The target was a MaoC family dehydratase from Stappia.

Target sequence: MTDWQPVADVDFETRSESVAAFAAALAGKPAAVASEPAQRVPATFAFTVLSRPEVLRVLEGLAADRDAVLVHQAQQFEYFAPLLPDSRYRAVIDWHQVPERADRIVVRARLQDTDGAEVQRLRAEIVLFENRRDHEGAPSA

Starting nanobody, numbered sequentially along the chain: QVQLVESGGGLVQAEGSLRLSCLVSGDISGLFQIGWYRQAPGKQREFVARIIIKYVIEYADSVRGRFTISKDNSKKTLYLQMGSLQPEDTAVYYCRLETSSGYWGQGTQVTVSS

In silico complex, binder last:
């Protein structure tokens, strides 16, 4: 039995500026170059939901409990309908620990349109890579 | 063990350019979130730029359009290309793994003269 734990339930928007910045980053260009409106939403754009503060806070909390860093290992996407530009979706994010792998979690995001139909689903496999016995880097802060 | 080592700072005249490097020591691939911060004398440390999950790049408004963050996974190196530098960009620049407590570099000084 998979015990999905909640992370977040948020609005997810395909704003042209955000989509253009994402496309520029894929091409290795600065965000200012990508200020023009986007005509299509890249297939992997929904992955940016994992960068939301609500999601990062939960993931960072899991890593902090273990004195670990997050390492992205793999991702999978399922596409039921295309994401349209300049549109609003609902993203429901949850996670679970991989059975018998205490250092490994799966984060899932399910995107729904305004009618409640699931349009896209993604999963990210993340390792909680422990810092073995080193307490800290040494910034002067 | 993970360590971060910044380099590439120095003295540059206004409107000049610099490229900072951050070497990530250790065998960590697929880093989830890594970025740059800076601290000017007498000020709080502030965000500059970050890369989240390979594809997502964020910039502070004060540097957007002038700075470019990138990374080379094969060299385990994060870069910050700084252009159109102004005296207010003078600061110690730090590399940070955003999702770990205590993973900061030692910092590299950038000084922009008018």

All structures and changes in binding below were computed, and none was checked by experiment.

## Round 1: Q33F, V56I, T99A

In the nanobody, Q33 (CDR1) grazed target L56 and E60, V56 (CDR2) rested on target T48 and S51, and T99 (CDR3) brushed target A68 and V69. Binding after these mutations was predicted to be far weaker, so the starting design remained the parent. The variant could not be placed reliably. Extra bulk at 33 or 56 may have crowded the interface.

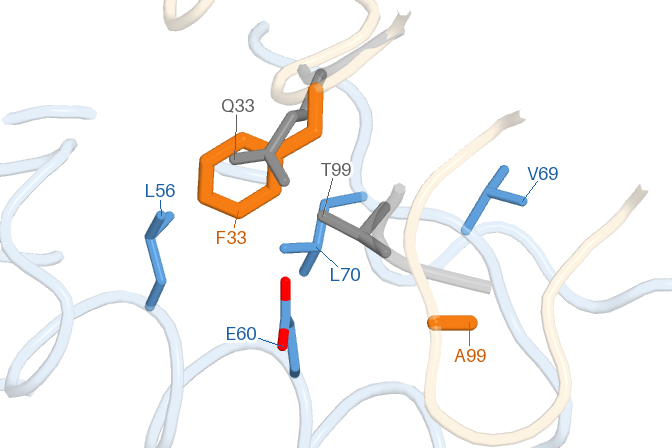
T99A and Q33F overlaid on the parent's complex near target L56, E60 and V69, with old side chains gray, new ones orange and target residues blue. Throughout, dashed lines are the polar contacts of just the one model drawn; a bond that most other predictions lack is treated as absent in the text.

## Round 2: Q33V, E98N

Q33 lay at the edge of target L56 and E60, and E98 (CDR3) just reached E60. The pair, compared with the parent, was predicted to enhance affinity and was carried forward. The nanobody shifted, though both contacts stayed marginal. Removing a negative charge beside E60 may have eased repulsion, but valine's share could not be separated.

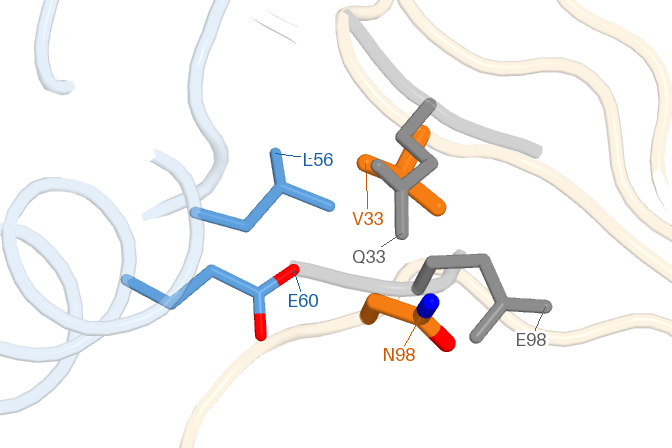
E98N and Q33V beside target L56 and E60.

## Round 3: I53S, L97V, S101N

I53 (CDR2) sat against target F47, T48, L50 and S51. In CDR3, L97 leaned on target V69 and S101 skimmed target D67. This set greatly worsened predicted binding and was dropped. No dependable binding arrangement emerged, perhaps because two hydrophobic contact residues had shrunk at once.

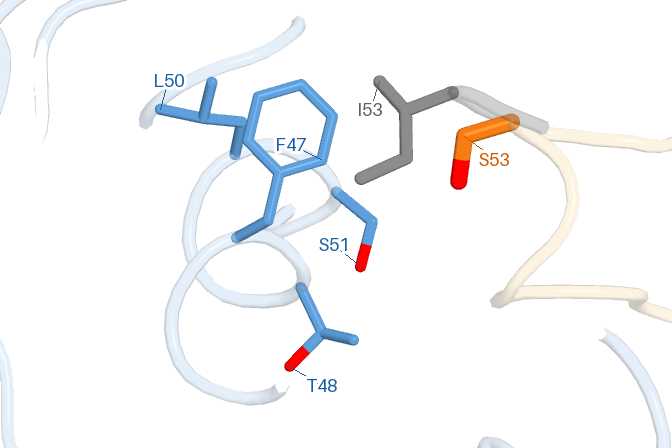
I53S overlaid on the parent's complex at target F47, T48, L50 and S51.

## Round 4: I52L, T99Y, S100L

I52 (CDR2) lay against target S51 and L56, T99 had no stable partner, and S100 (CDR3) grazed target A63 and D67. Following these mutations, predicted binding was essentially unaltered, and the parent was kept. L52 preserved isoleucine's contacts. Y99 met target L56 and E60, L100 met target R57 and E60, and both hydrogen-bonded to E60 through their backbones. The contacts did not explain the lack of gain.

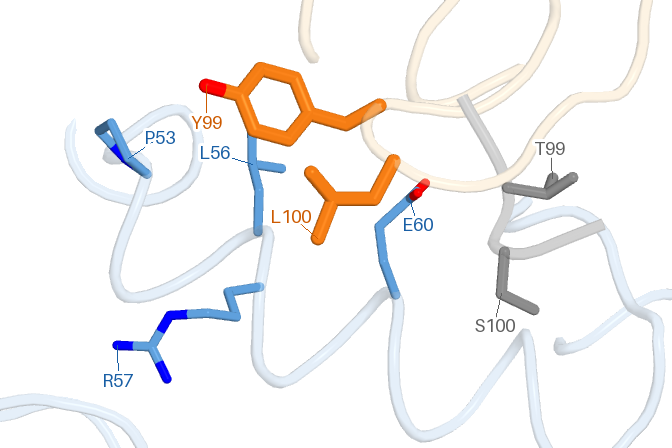
T99Y and S100L near target L56, R57 and E60, with the parent overlaid on the variant's complex.

## Round 5: Y55S, N98Q, S100G

Y55 (CDR2) covered target F22, A25 and L26, while N98 only brushed target E60, and S100 target A63 and D67. Binding afterward was predicted to be about the same, so the parent stayed. Q98 reached target V69 and hydrogen-bonded to the backbone of A68 and L70, and the G100 backbone bonded to E60. However, S55 retained only F22, I53 lost target L50, and Q1 lost target R133. Gains and losses may have cancelled.

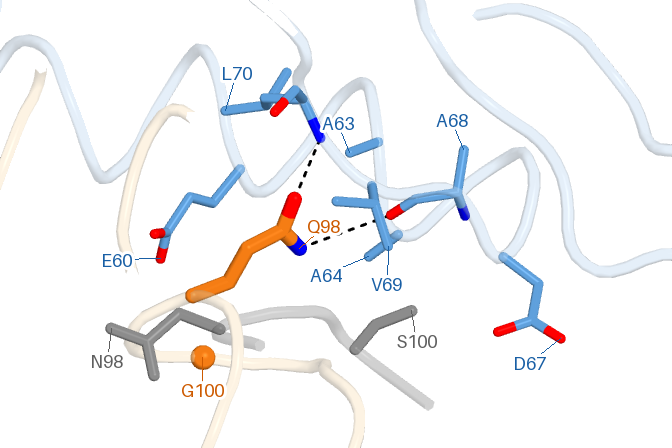
N98Q and S100G near target E60, A68, V69 and L70.

## Round 6: I53R, V56T, S100N

I53 and V56 together covered target F47, T48, L50 and S51, while S100 was peripheral. The mutations, compared with the parent, were predicted to reduce affinity sharply and were discarded. The complex could not be modelled with confidence. A charge and a hydroxyl probably suited this partly hydrophobic helix poorly.

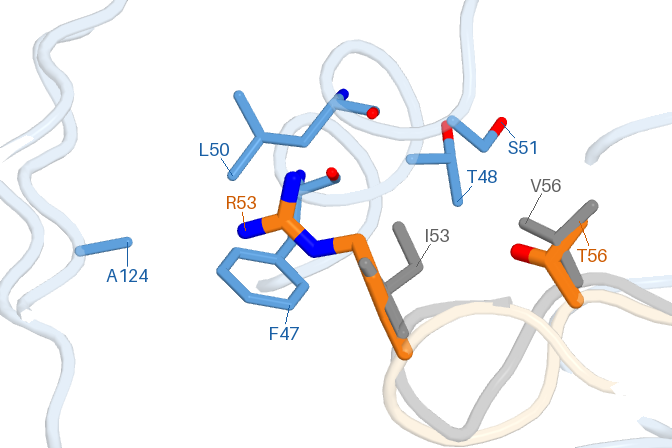
I53R and V56T overlaid on the parent's complex at target F47, T48, L50 and S51.

## Round 7: F32L, N98Q, Y103R

F32 (CDR1) contacted target L56, L59, L70 and I126 and shared a backbone hydrogen bond with L70. N98 grazed target E60, and Y103 (CDR3) lay on target N131 and H135. This combination improved predicted binding and became the parent.

L32 kept only the packing and backbone bond with L70, and R103 scarcely reached N131. Q98 lay against E60 and L70 and hydrogen-bonded to the L70 backbone. Elsewhere, V33 settled onto target L56, and S100 bonded to E60 through backbone and side chain. A smaller residue at 32 and a longer amide at 98 may have seated the loops more closely. No mutation could take sole credit, and N98Q had brought no net gain with its round 5 partners.

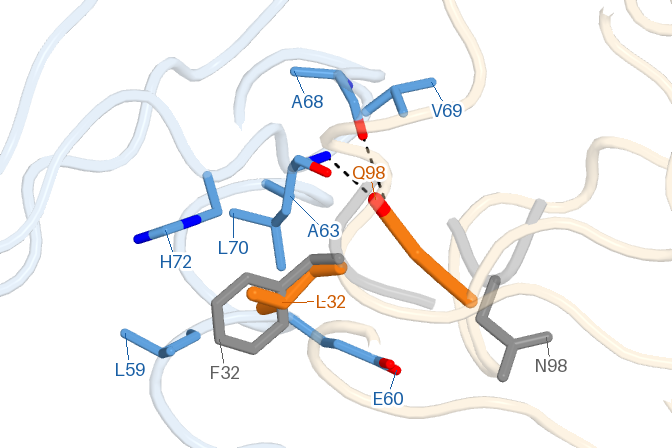
F32L and N98Q near target L59, E60, L70 and H72.

## Round 8: K54S, L97N, R103Y

K54 (CDR2) skimmed target H72, L97 rested on target V69, and R103 brushed target N131. Following these mutations, predicted binding was greatly reduced, and they were dropped. S54 gained a hydrogen bond to H72, but N97 nearly lost V69 and Y103 found no stable partner. V33 left target L56, and T99 and S100 lost their backbone bonds to target E60. Leucine at 97 may have helped hold CDR3 in place.

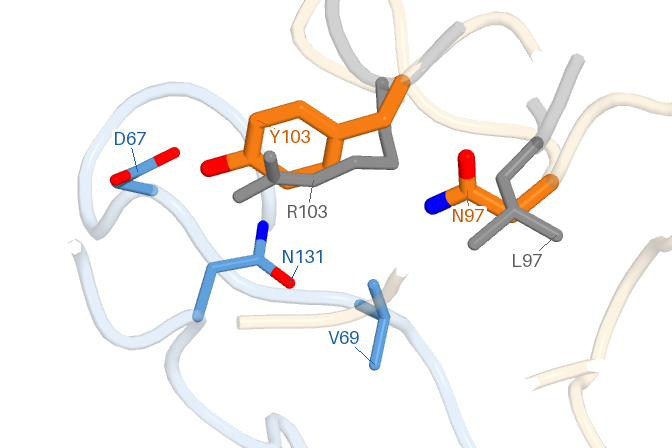
R103Y and L97N near target D67, V69 and N131.

## Round 9: L31V, I53H, V56N

L31 (CDR1) grazed target V69 and L70, I53 sat on target F47 and L50, and V56 on target T48 and S51. Binding after the three mutations was predicted to be much weaker, and the parent stood. The variant's placement was uncertain. As in round 6, more polar residues at 53 and 56 were a plausible cause.

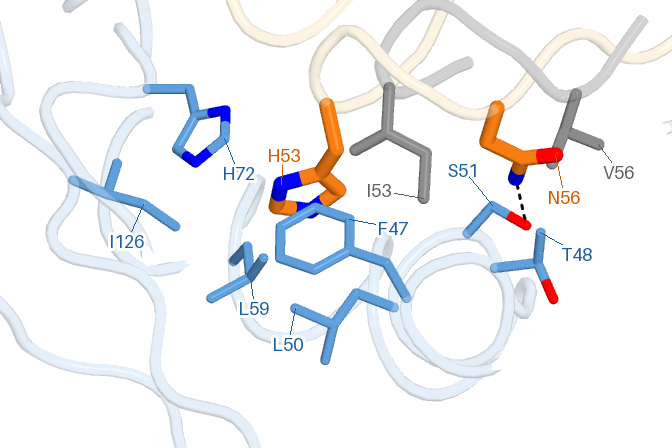
I53H and V56N near target F47, T48, L50 and S51.

## Round 10: L31D, L32F

L31 lightly touched target V69 and L70, while L32 held L70 by packing and a backbone bond. The pair, compared with the parent, was predicted to lower affinity steeply and was rejected. No reliable complex emerged. Earlier parents had accommodated F32, so a charge at 31 beside hydrophobic residues was the likelier problem, though it was not tested alone.

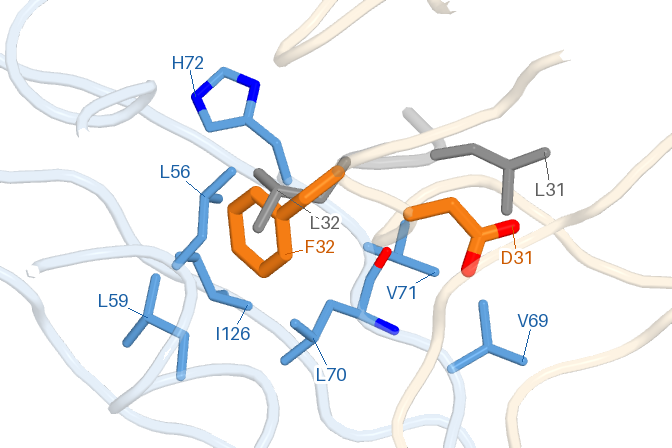
L32F and L31D overlaid on the parent's complex near target L56, L59, V69 and L70.

## Round 11: I53G, Y55S

I53 contacted target F47 and L50, and Y55 spanned target F22, A25 and L26. These mutations made predicted binding far worse and were not kept. G53 hardly reached F47, and S55 retained only L26. Neighbors picked up some contacts, but V33 lost target L56, V56 lost target S51, and Q98 lost its bond to target L70. Since Y55S had been tolerated in round 5, losing the isoleucine probably mattered more.

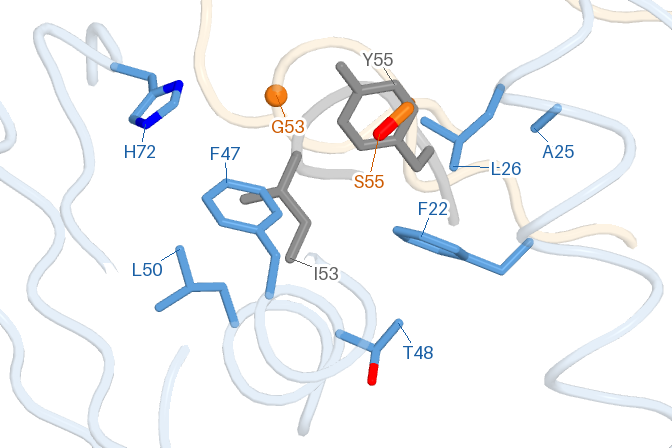
Y55S and I53G near target F22, L26, F47 and L50.

## Round 12: Y55K, V56N, S101F

Y55 lay on target F22, A25 and L26, V56 lay on target T48 and S51, and S101 had no regular contact. Following these mutations, predicted binding fell sharply, and the parent was retained. The nanobody could not be positioned with confidence. Lysine and asparagine likely made poor substitutes for CDR2's hydrophobic surface.

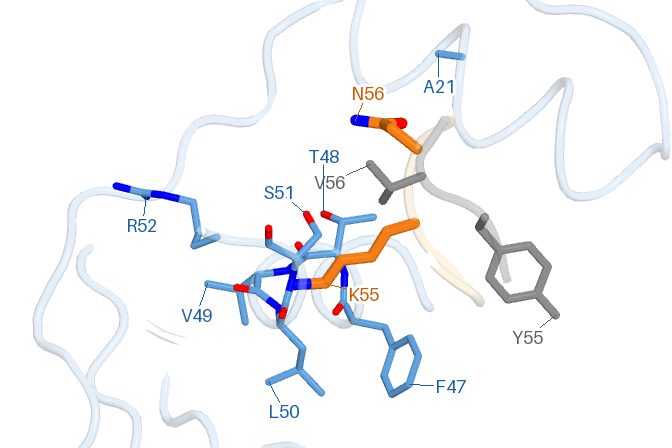
Y55K and V56N overlaid on the parent's complex near target F47, T48 and S51.

## Round 13: G30D, Q98R

G30 (CDR1) shared a backbone hydrogen bond with target H72. Q98 lay against target E60 and L70, bonding to the L70 backbone. Binding after this pair was predicted to be far weaker, so it was dropped. D30 kept the H72 bond, and R98 formed a salt bridge with E60 but lost L70. The T99 and S100 backbone bonds to E60 also vanished, as did V33's contact with target L56. The salt bridge may have displaced a more useful network.

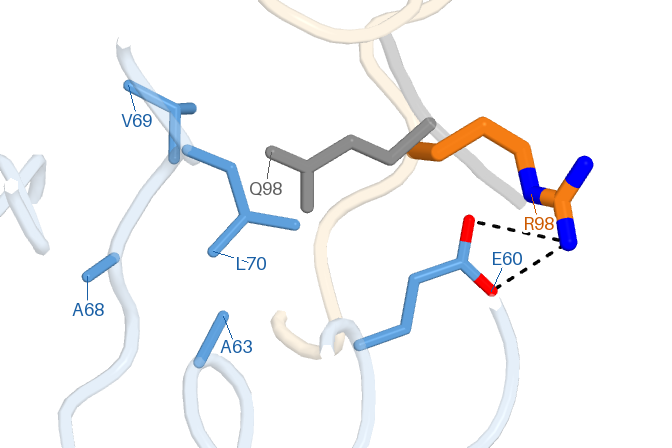
Q98R near target E60, A68, V69 and L70.

## Round 14: Q98I, T99R, S100Y

Q98 hydrogen-bonded to target L70, while T99 and S100 bonded to target E60 through backbone and side chain. The set, compared with the parent, was predicted to reduce affinity greatly and was discarded. I98 and R99 still touched E60, and Y100 moved to target V69 and N131, bonding to the latter. All the loop's hydrogen bonds to E60 and L70 were gone, and V33 lost target L56. Packing apparently could not replace them.

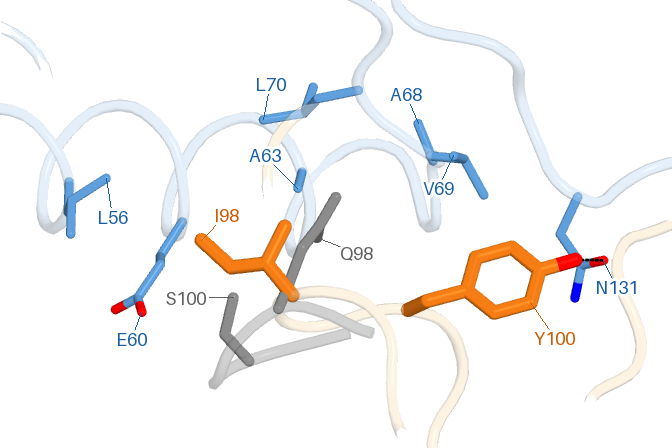
Q98I and S100Y near target E60, V69, L70 and N131.

## Round 15: I53Y, T99Y

I53 rested on target F47 and L50, and T99 hydrogen-bonded to target E60. The two tyrosines left predicted binding much worse and were not carried forward. Y53 kept both partners, added target H72 and bonded to the L50 backbone, while Y55 lost target A25. Y99 lay on target L56, E60 and L70 without threonine's hydrogen bonds. T99Y had been tolerated in round 4, before those bonds existed, so their loss may have contributed, as may the bulk at 53.

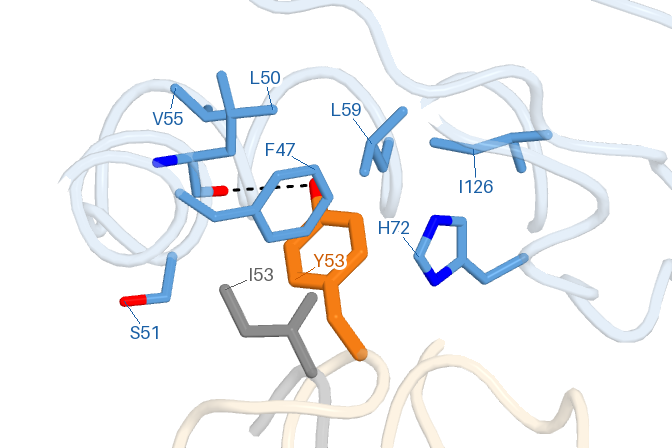
I53Y near target F47, L50 and H72.

## Round 16: L31I, T99N

L31 brushed target V69 and L70, and T99 bonded to target E60 through backbone and hydroxyl. Following these mutations, predicted binding was reduced, and the parent stayed. I31 grazed only L70, and N99 kept only the backbone bond. S100 lost its side-chain bond to E60, and V33 lost target L56. Even modest substitutions seemed to loosen the fit.

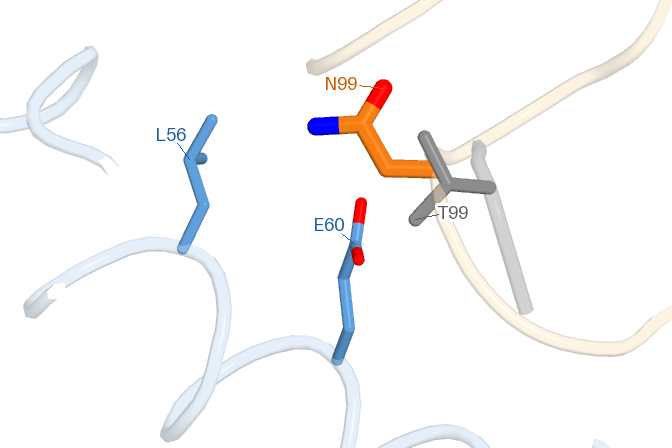
T99N beside target L56 and E60.

## Round 17: L31F, R103N

L31 lay at the edge of target V69 and L70, and R103 just reached target N131. Binding after this pair was predicted to be weaker, and it was set aside. F31 packed against target V69 and V71, while N103 had no stable contact. V33 left target L56, and T99 and S100 lost their backbone bonds to target E60. The ring may have gained its contacts by nudging the other loops away.

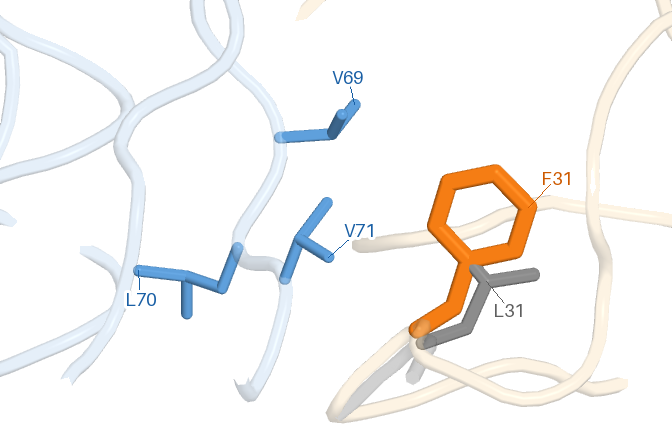
L31F near target V69, L70 and V71.

## Round 18: V33Y, I52N

V33 and I52 both leaned on target L56, and I52 also on target S51. The pair, compared with the parent, was predicted to reduce affinity severely and was rejected. No trustworthy complex was obtained. An aromatic at 33 may have been too large, echoing round 1, and asparagine probably complemented L56 poorly.

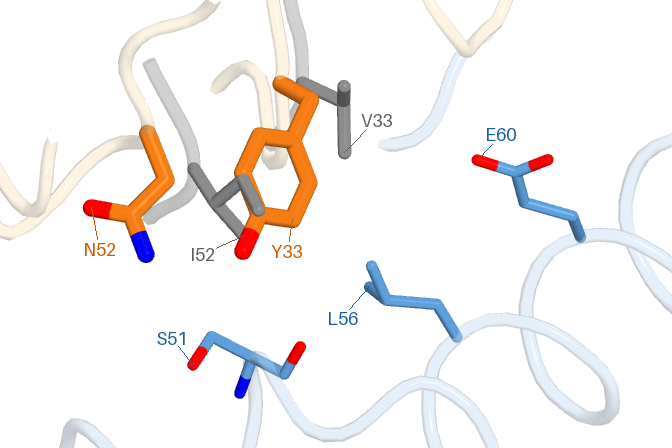
V33Y and I52N overlaid on the parent's complex near target S51, L56 and E60.

## Final design and the target's preferences

The best design came from round 7 and differed from the start by F32L, Q33V, E98Q and Y103R. It was predicted to bind far better than the starting nanobody, with moderate confidence in the modelled interface.

Final sequence: QVQLVESGGGLVQAEGSLRLSCLVSGDISGLLVIGWYRQAPGKQREFVARIIIKYVIEYADSVRGRFTISKDNSKKTLYLQMGSLQPEDTAVYYCRLQTSSGRWGQGTQVTVSS

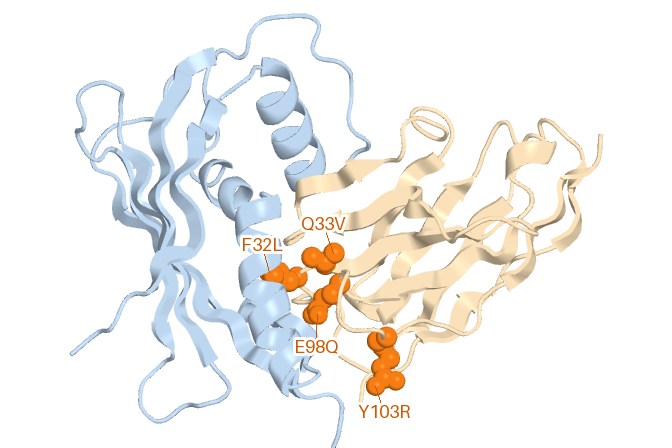
The final complex, with the target pale blue, the nanobody pale orange and side chains that differ from the start as orange spheres.

Because mutations always came in groups, preferences at single positions remained inferences. In CDR2, the predictions favored aliphatic side chains against the target's helices: isoleucine or leucine at 52 on S51 and L56, I53 on F47 and L50, and V56 on T48 and S51. Y55 covered target F22, A25 and L26 but appeared less essential.

In CDR1, they favored backbone hydrogen bonds from G30 and L32 to target strand residues H72 and L70, and a compact V33 against target L56. In CDR3, they favored L97 on target V69, a neutral Q98 reaching the target L70 backbone, and small hydroxyl residues at 99 and 100 bonding to target E60.

The predictions disfavored polar residues at nanobody position 52, aromatics at 33, and every variant that replaced L31, I53, V56 or L97. A new salt bridge or extra aromatic packing did not pay when it came with the loss of hydrogen bonds to target E60.